# Shaping a nanobody to the helical face of FlaF

The nanobody in this study covers a helical face of FlaF, a flagellar protein from Methylobacterium. This surface mixes exposed hydrophobic side chains with small, polar and charged ones.

Target sequence, possibly a single domain of the protein: MSYGASAYAKVSQTALSPREAEAAVLIKAASRLQAVQADWENQKGGLPEALNFNQKVWTIIAGAATAPESPLPEPIKTSIAQLSVFVFRRMIDTLIEPSAEKLSALISINHNIAAGLRT

Starting nanobody: EVQLQASGGGFVQPGGSLRLSCAASGATFSPYAEGWFRQAPGKEREFVSAIIYDGTTTHYYADSVKGRFTISRDNSKNTVYLQMNSLRAEDTATYYCAWLIRISPFGMQMYWGQGTQVTVSS

Folding the sequences together gives this model.
């Protein structure tokens, strides 16, 4: 069996698996932010780490979406680029002046993008 | 690539001064934000001061340090400083610098330095 070529072809036939992986990690990042938000008084010590994880995810997602070889439609690429700027700015604002309510937009954006990646 | 080297901590009496430095090295970068956080044992990491470059240059300070601490940048050395004056026992903490750096048109990465200890004690 030509394992390298066949294995790659099988992974390529499940190209939604890379999209599903991106969606899953976006949901995981949202869940970590939700955990901090839901019990702010006891969990806010984890805020920098939860925000940092989300930032790493978005750096990967935005990098992939804006790469020349990305198959995403141009309106979607534009939306991801615009949202990545918002996500990074909200992260900084929340680190400077923490509040639970600032996490809601980040959580919602992650869920919406994850849903879009699955279609 | 980017590595942050924080230094300048030490022991100081109340009312004294220290200057912390955070030098960035490595790949070419365009900072969006650079600043300082601190964490005392058993407490949450808290914001101290930052410079944000989002079309203008804006300096931020936590209420607890306004008027006593000054953040500044040496344009020639990729180094940010925190001048800490009128130090109090409550300023005792490990101080971490952090930079948010643009790594592509739409990607940014947060970098944290190693901590430098500041101890204010009689």
């Amino acid at each position: 069996m030509s394992y390298g070529a066949s294995a790659y072809a099988k992974v390529s036939q499940t190209a939604l698996s890379p999209r599903e992986a991106e969606a899953a990690v976006l949901i995981k990042a949202a869940s970590r932010l939700q955990a901090v938000q839901a019990d702010w008084e006891n969990q806010k010590g984890g805020l920098p780490e939860a925000l940092n994880f989300n930032q790493k995810v978005w750096t990967i997602i935005a990098g992939a979406a804006t790469a020349p070889e990305s198959p995403l439609p141009e309106p979607i690429k534009t939306s991801i680029a615009q949202l990545s700027v918002f996500v990074f700015r909200r992260m900084i604002d929340t680190l400077i002046e923490p509040s639970a309510e600032k996490l809601s937009a980040l959580i919602s954006i992650n869920h919406n993008i994850a849903a879009g990646l699955r279609t | 690539e980017v590595q942050l080297q924080a230094s300048g901590g030490g022991f100081v009496q109340p009312g004294g001064s220290l200057r912390l430095s955070c030098a960035a090295s490595g790949a070419t970068f365009s900072p969006y934000a650079e600043g300082w956080f601190r964490q005392a044992p058993g407490k949450e990491r808290e914001f101290v001061s930052a410079i944000i470059y989002d079309g203008t240059t804006t300096h931020y300070y936590a209420d607890s340090v306004k008027g006593r601490f000054t953040i500044s940048r040496d344009n020639s050395k990729n180094t940010v400083y925190l001048q800490m004056n009128s130090l109090r026992a409550e300023d005792t903490a490990t101080y971490y610098c952090a930079w948010l750096i643009r790594i592509s048109p739409f990607g940014m990465q947060m970098y944290w330095g190693q901590g430098t200890q500041v101890t204010v004690s009689s």

Residues are numbered sequentially along each chain, without an antibody numbering scheme. All structures and effects on binding are computed rather than measured, and may be mistaken.

At the outset, the nanobody's CDR3 loop lies across the target's Gln55, Thr59, Thr66, Ala81, Ser84 and Phe88. All three CDRs meet at the target's Ile92, while the framework reaches its Lys44, Gly45, Leu95 and Ile96. Each mutant is made from, and compared with, the current lead, initially the starting nanobody.

## Y32L

Y32L, in CDR1, gives a much poorer predicted binder. The original tyrosine packs against the target's Arg89 and Ile92 and hydrogen-bonds to the arginine, whereas the leucine mutant has no reliable pose. Leucine lacks both the flat ring and the hydroxyl, so either loss could be responsible.

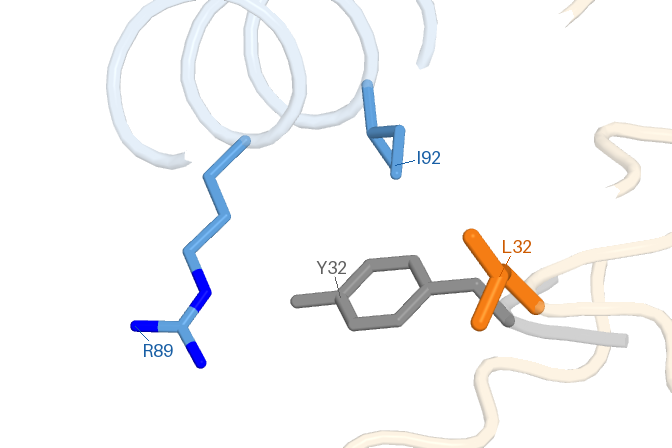
Y32L beside the target's Arg89 and Ile92, with the old side chain in gray, the new one in orange and target residues in blue. The close-ups each come from a single predicted structure, whose polar contacts are dashed; some don't hold up in repeat predictions, and the text doesn't count them.

## Y32F

With Y32F, the nanobody is about as good a predicted binder as before. Phenylalanine still packs on the target's Ile92 but gives up the contacts with Arg89. The ring therefore seems to matter more than the hydroxyl. With no clear gain, Tyr32 stays.

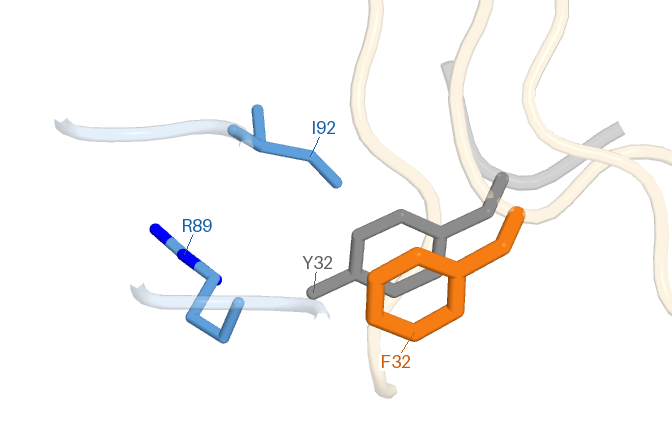
Y32F with the target's Arg89 and Ile92.

## L100M

The CDR3 mutation L100M makes a better predicted binder and becomes the current lead. Leucine touches the target's Met91 and Ile92; methionine keeps only Ile92, and the hydrogen bond from the nanobody's Tyr32 to the target's Arg89 disappears. These losses do not explain the gain, although a flexible, unbranched side chain may settle more easily onto this hydrophobic patch.

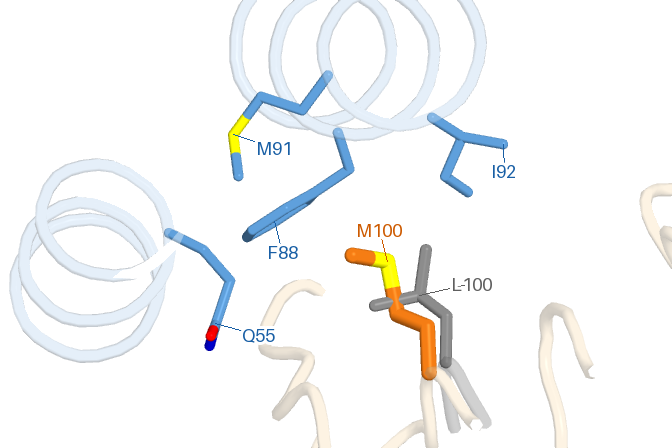
L100M among the target's Gln55, Phe88, Met91 and Ile92.

## I103N

A much poorer predicted binder results from I103N, also in CDR3. Isoleucine rests on the target's Thr59, and with asparagine the complex cannot be placed with confidence. A short polar amide is probably a poor substitute for hydrocarbon against the threonine's methyl group.

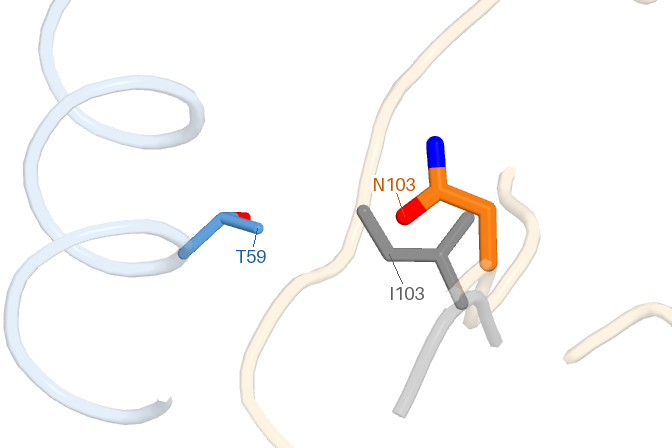
I103N, overlaid on the earlier pose, near the target's Thr59.

## T56K

T56K, in CDR2, yields a poorer predicted binder. The nanobody's Thr56 has no consistent contact with the target, yet introducing a long, positively charged lysine leaves the pose uncertain. The contacts offer no explanation.

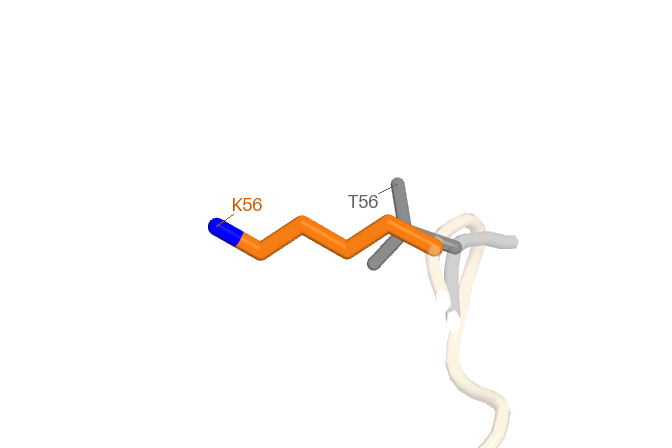
T56K, with no target residue near enough to be drawn.

## D54G

The CDR2 mutant D54G is a far poorer predicted binder. Asp54 forms a salt bridge with the target's Arg89, and the glycine version has no dependable pose. Losing that charge pair is the likely cause, though glycine may also loosen the loop.

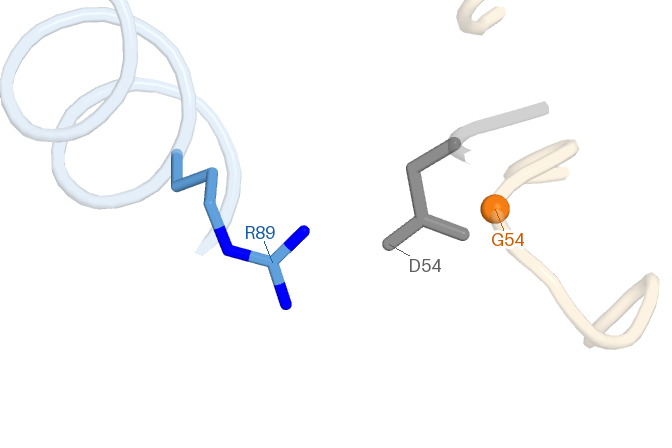
D54G opposite the target's Arg89.

## M100L and F106Y

Combining M100L with F106Y in CDR3 produces a poorer predicted binder. Leucine packs on the target's Phe88 as well as Ile92, and the nanobody's Tyr32 regains its hydrogen bond to Arg89. Tyr106, like phenylalanine, lies on the target's Thr66 and Ala81 while its backbone bonds to Ser84. The contacts do not account for the decline. Undoing the earlier methionine gain is a plausible cause, but this pair cannot separate the two mutations.

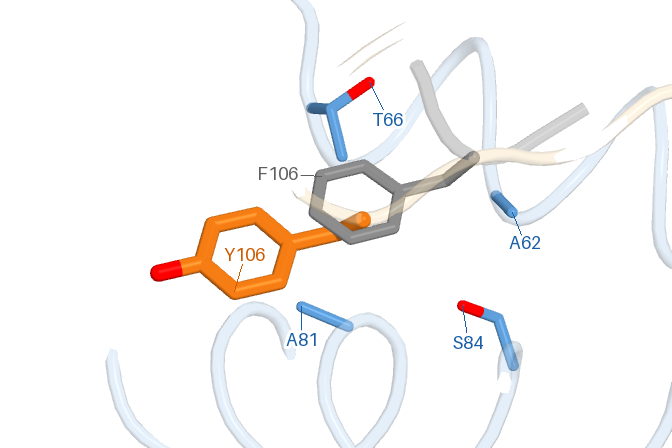
F106Y with the target's Ala62, Thr66, Ala81 and Ser84.

## I103Q

I103Q leaves the nanobody a poorer predicted binder. Where isoleucine packs on the target's Thr59, glutamine gives no trustworthy pose. It does less harm than asparagine, perhaps because of its extra methylene, but both results suggest a preference for a nonpolar side chain.

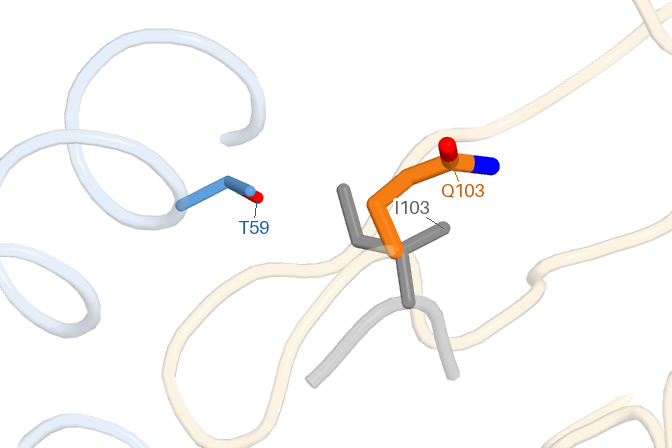
I103Q, superposed on the earlier pose, beside the target's Thr59.

## I52Y

Introducing I52Y into CDR2 makes a much poorer predicted binder. Ile52 packs against the target's Ile92, and no convincing pose emerges with tyrosine. The long, rigid ring may not fit where a compact aliphatic side chain does.

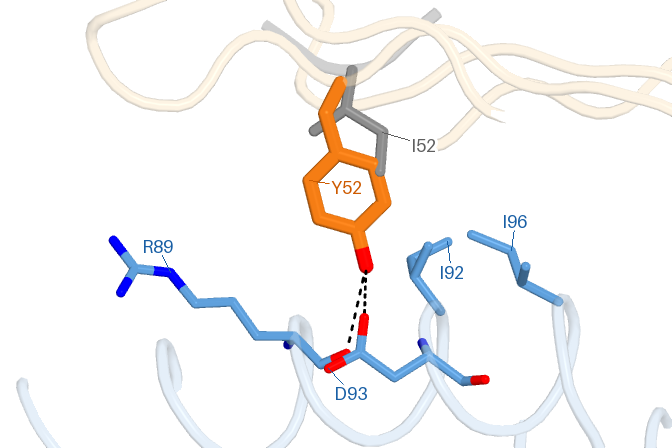
I52Y near the target's Arg89, Ile92, Asp93 and Ile96.

## Y32H

The Y32H mutant is a poorer predicted binder. In the current lead, Tyr32 packs on the target's Ile92, which histidine only grazes. Its smaller, more polar ring apparently covers this hydrophobic side chain less well than tyrosine or phenylalanine.

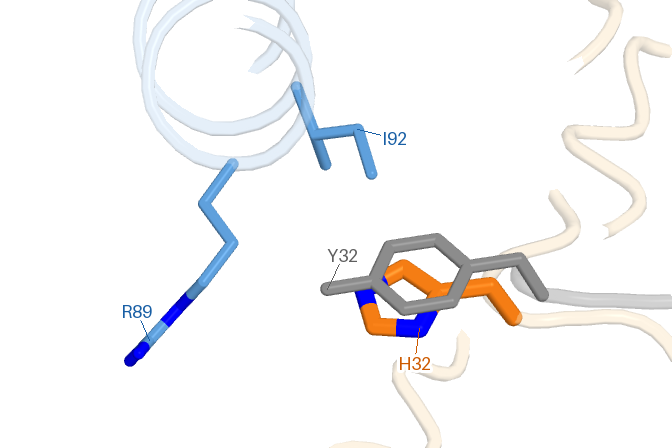
Y32H next to the target's Arg89 and Ile92.

## I103Q and M108Q

Together, the CDR3 mutations I103Q and M108Q give a far poorer predicted binder. In the current lead, Ile103 rests on the target's Thr59, while Met108 packs on its Phe88 and makes backbone hydrogen bonds to its Gln55 and Thr59. The double mutant has no reliable pose. Since I103Q alone costs less, M108Q probably adds harm. Glutamine could still offer the same backbone bonds, which points to the loss of hydrophobic packing on Phe88.

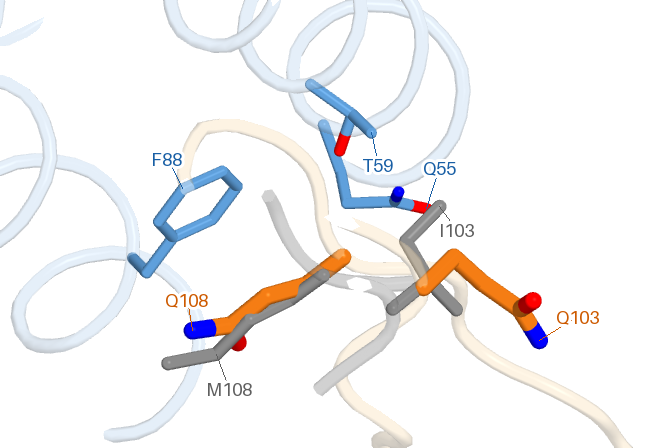
M108Q and I103Q, placed on the earlier pose, with the target's Gln55, Thr59 and Phe88.

## Y32I

Y32I turns the current lead into a much poorer predicted binder. Tyrosine's packing on the target's Ile92 gives way to an uncertain pose. Isoleucine fares like leucine, so hydrophobicity alone seems insufficient: only the six-membered aromatic rings serve well here.

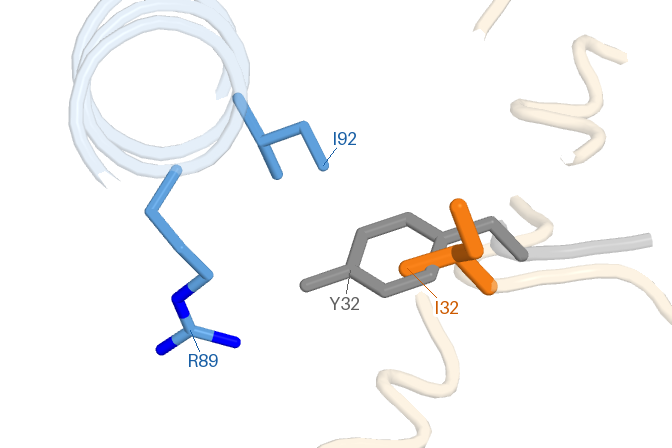
Y32I alongside the target's Arg89 and Ile92.

## Q109Y

A poorer predicted binder comes from Q109Y in CDR3. Gln109 only brushes the target's Gln55, Lys56 and Thr59, and with tyrosine the pose is in doubt. Such light contacts explain little, though a bulky ring might crowd this polar edge.

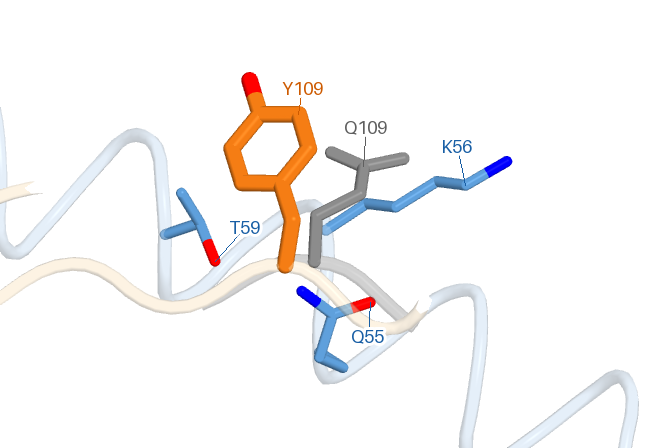
Q109Y by the target's Gln55, Lys56 and Thr59.

## G107V

G107V, in CDR3, creates a far better predicted binder and is carried forward. Glycine makes only glancing contact with the target's Thr59 and Phe88, whereas valine packs on Thr59 and Ala62. Its small hydrophobic side chain probably fills a vacant space and may also stiffen the loop.

The wider interface shifts too. The nanobody's Ala33 and Ile52 gain packing on the target's Ile92 and Ile96, respectively. The gain comes even though the nanobody's Met108 and Met110 lose backbone hydrogen bonds to the target's Gln55, and its Arg102 approaches the like-charged Arg89.

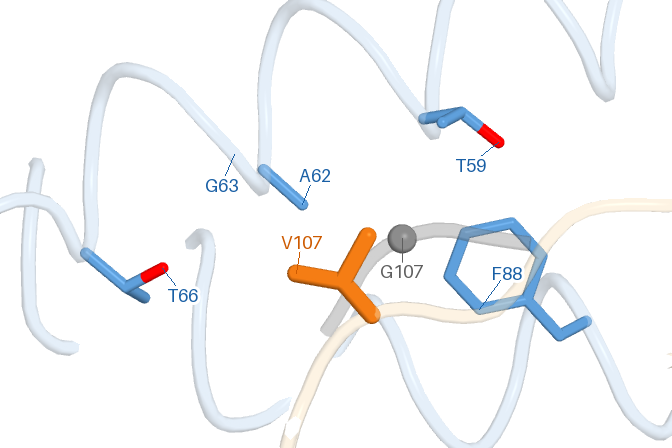
G107V amid the target's Thr59, Ala62, Gly63, Thr66 and Phe88.

## M100L

On its own, the reversion M100L makes a poorer predicted binder. Methionine now packs on the target's Phe88 and Ile92, while leucine reaches only Ile92, and the nanobody's Met110 loses its own contact with Ile92. The hydrogen bond from Tyr32 to the target's Arg89 returns but does not compensate. Methionine is thus favored both with and without Val107, possibly because it adapts better to the space.

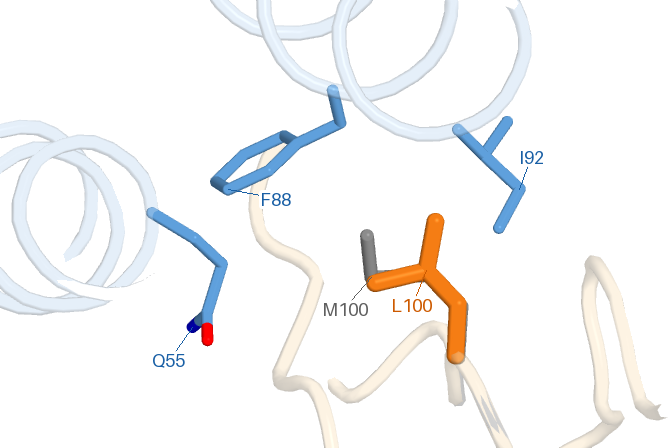
M100L with the target's Gln55, Phe88 and Ile92.

## A33I

With A33I in CDR1, the nanobody becomes a much poorer predicted binder. Alanine's methyl group already sits against the target's Ile92, and the isoleucine mutant finds no credible pose. There is probably no room for a larger, branched side chain.

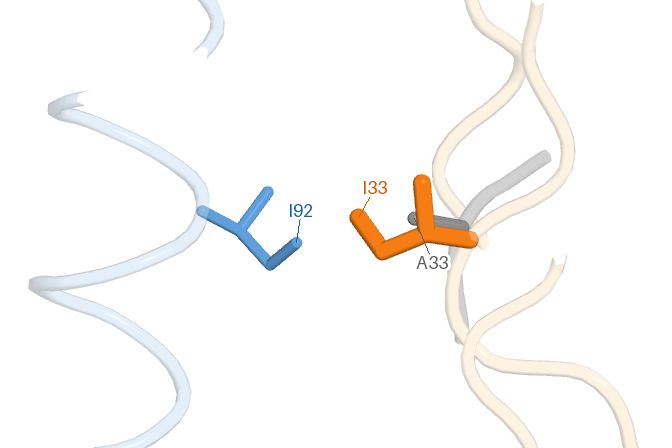
A33I facing the target's Ile92.

## I103L and F106Y

Pairing I103L with F106Y gives a better predicted binder, and both mutations are kept. Leucine, like isoleucine in the current lead, just skims the target's Thr59. Tyrosine preserves phenylalanine's packing on the target's Thr66 and Ala81 and the backbone bond to Ser84. The nanobody's Arg102 is no longer close to the target's Arg89, which may relieve repulsion. Neither mutation is tested alone, so the credit belongs to the pair.

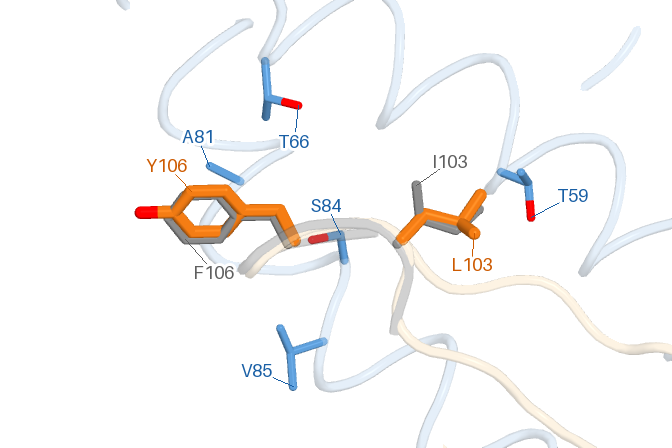
F106Y and I103L with the target's Thr59, Thr66, Ala81, Ser84 and Val85.

## The resulting design and what FlaF favors

The best design carries L100M, I103L, F106Y and G107V. It is a far better predicted binder than the starting nanobody, and its interface is modelled with confidence.

Final nanobody: EVQLQASGGGFVQPGGSLRLSCAASGATFSPYAEGWFRQAPGKEREFVSAIIYDGTTTHYYADSVKGRFTISRDNSKNTVYLQMNSLRAEDTATYYCAWMIRLSPYVMQMYWGQGTQVTVSS

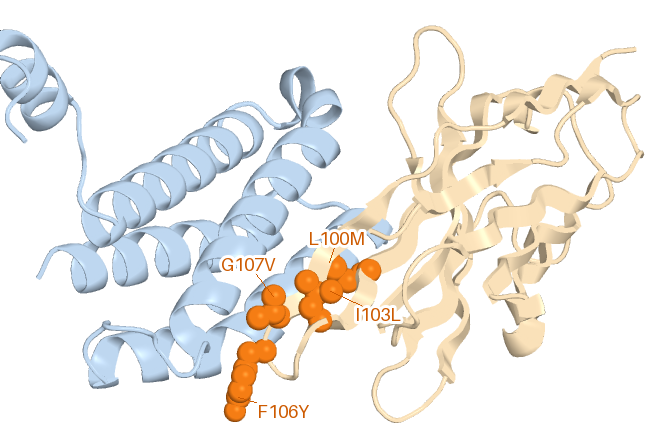
The whole final complex, with the target in pale blue, the nanobody in pale orange and the side chains that differ from the start as orange spheres.

The predictions favor closely fitted hydrophobic cover for the target's Phe88 and Ile92. On the nanobody, this means tyrosine or phenylalanine at 32, a small residue at 33 and methionines at 100 and 108. The nanobody's Ile52, Phe47 and Phe37 extend this cover to the target's Ile96 and Leu95, although the framework residues remain untested.

Along CDR3, the models favor valine at 107 against the target's Thr59 and Ala62, and an aliphatic residue at 103. An aromatic ring at 106 lies over the target's Thr66 and Ala81, and the loop's backbone bonds to its Gln55, Thr59 and Ser84. The target's Arg89 appears to need the charge of the nanobody's Asp54 more than a hydrogen bond from Tyr32.

On the nanobody, the predictions argue against aliphatic residues or histidine at 32, amides at 103 and probably 108, lysine at 56, glycine at 54, and added bulk at 33, 52 or 109.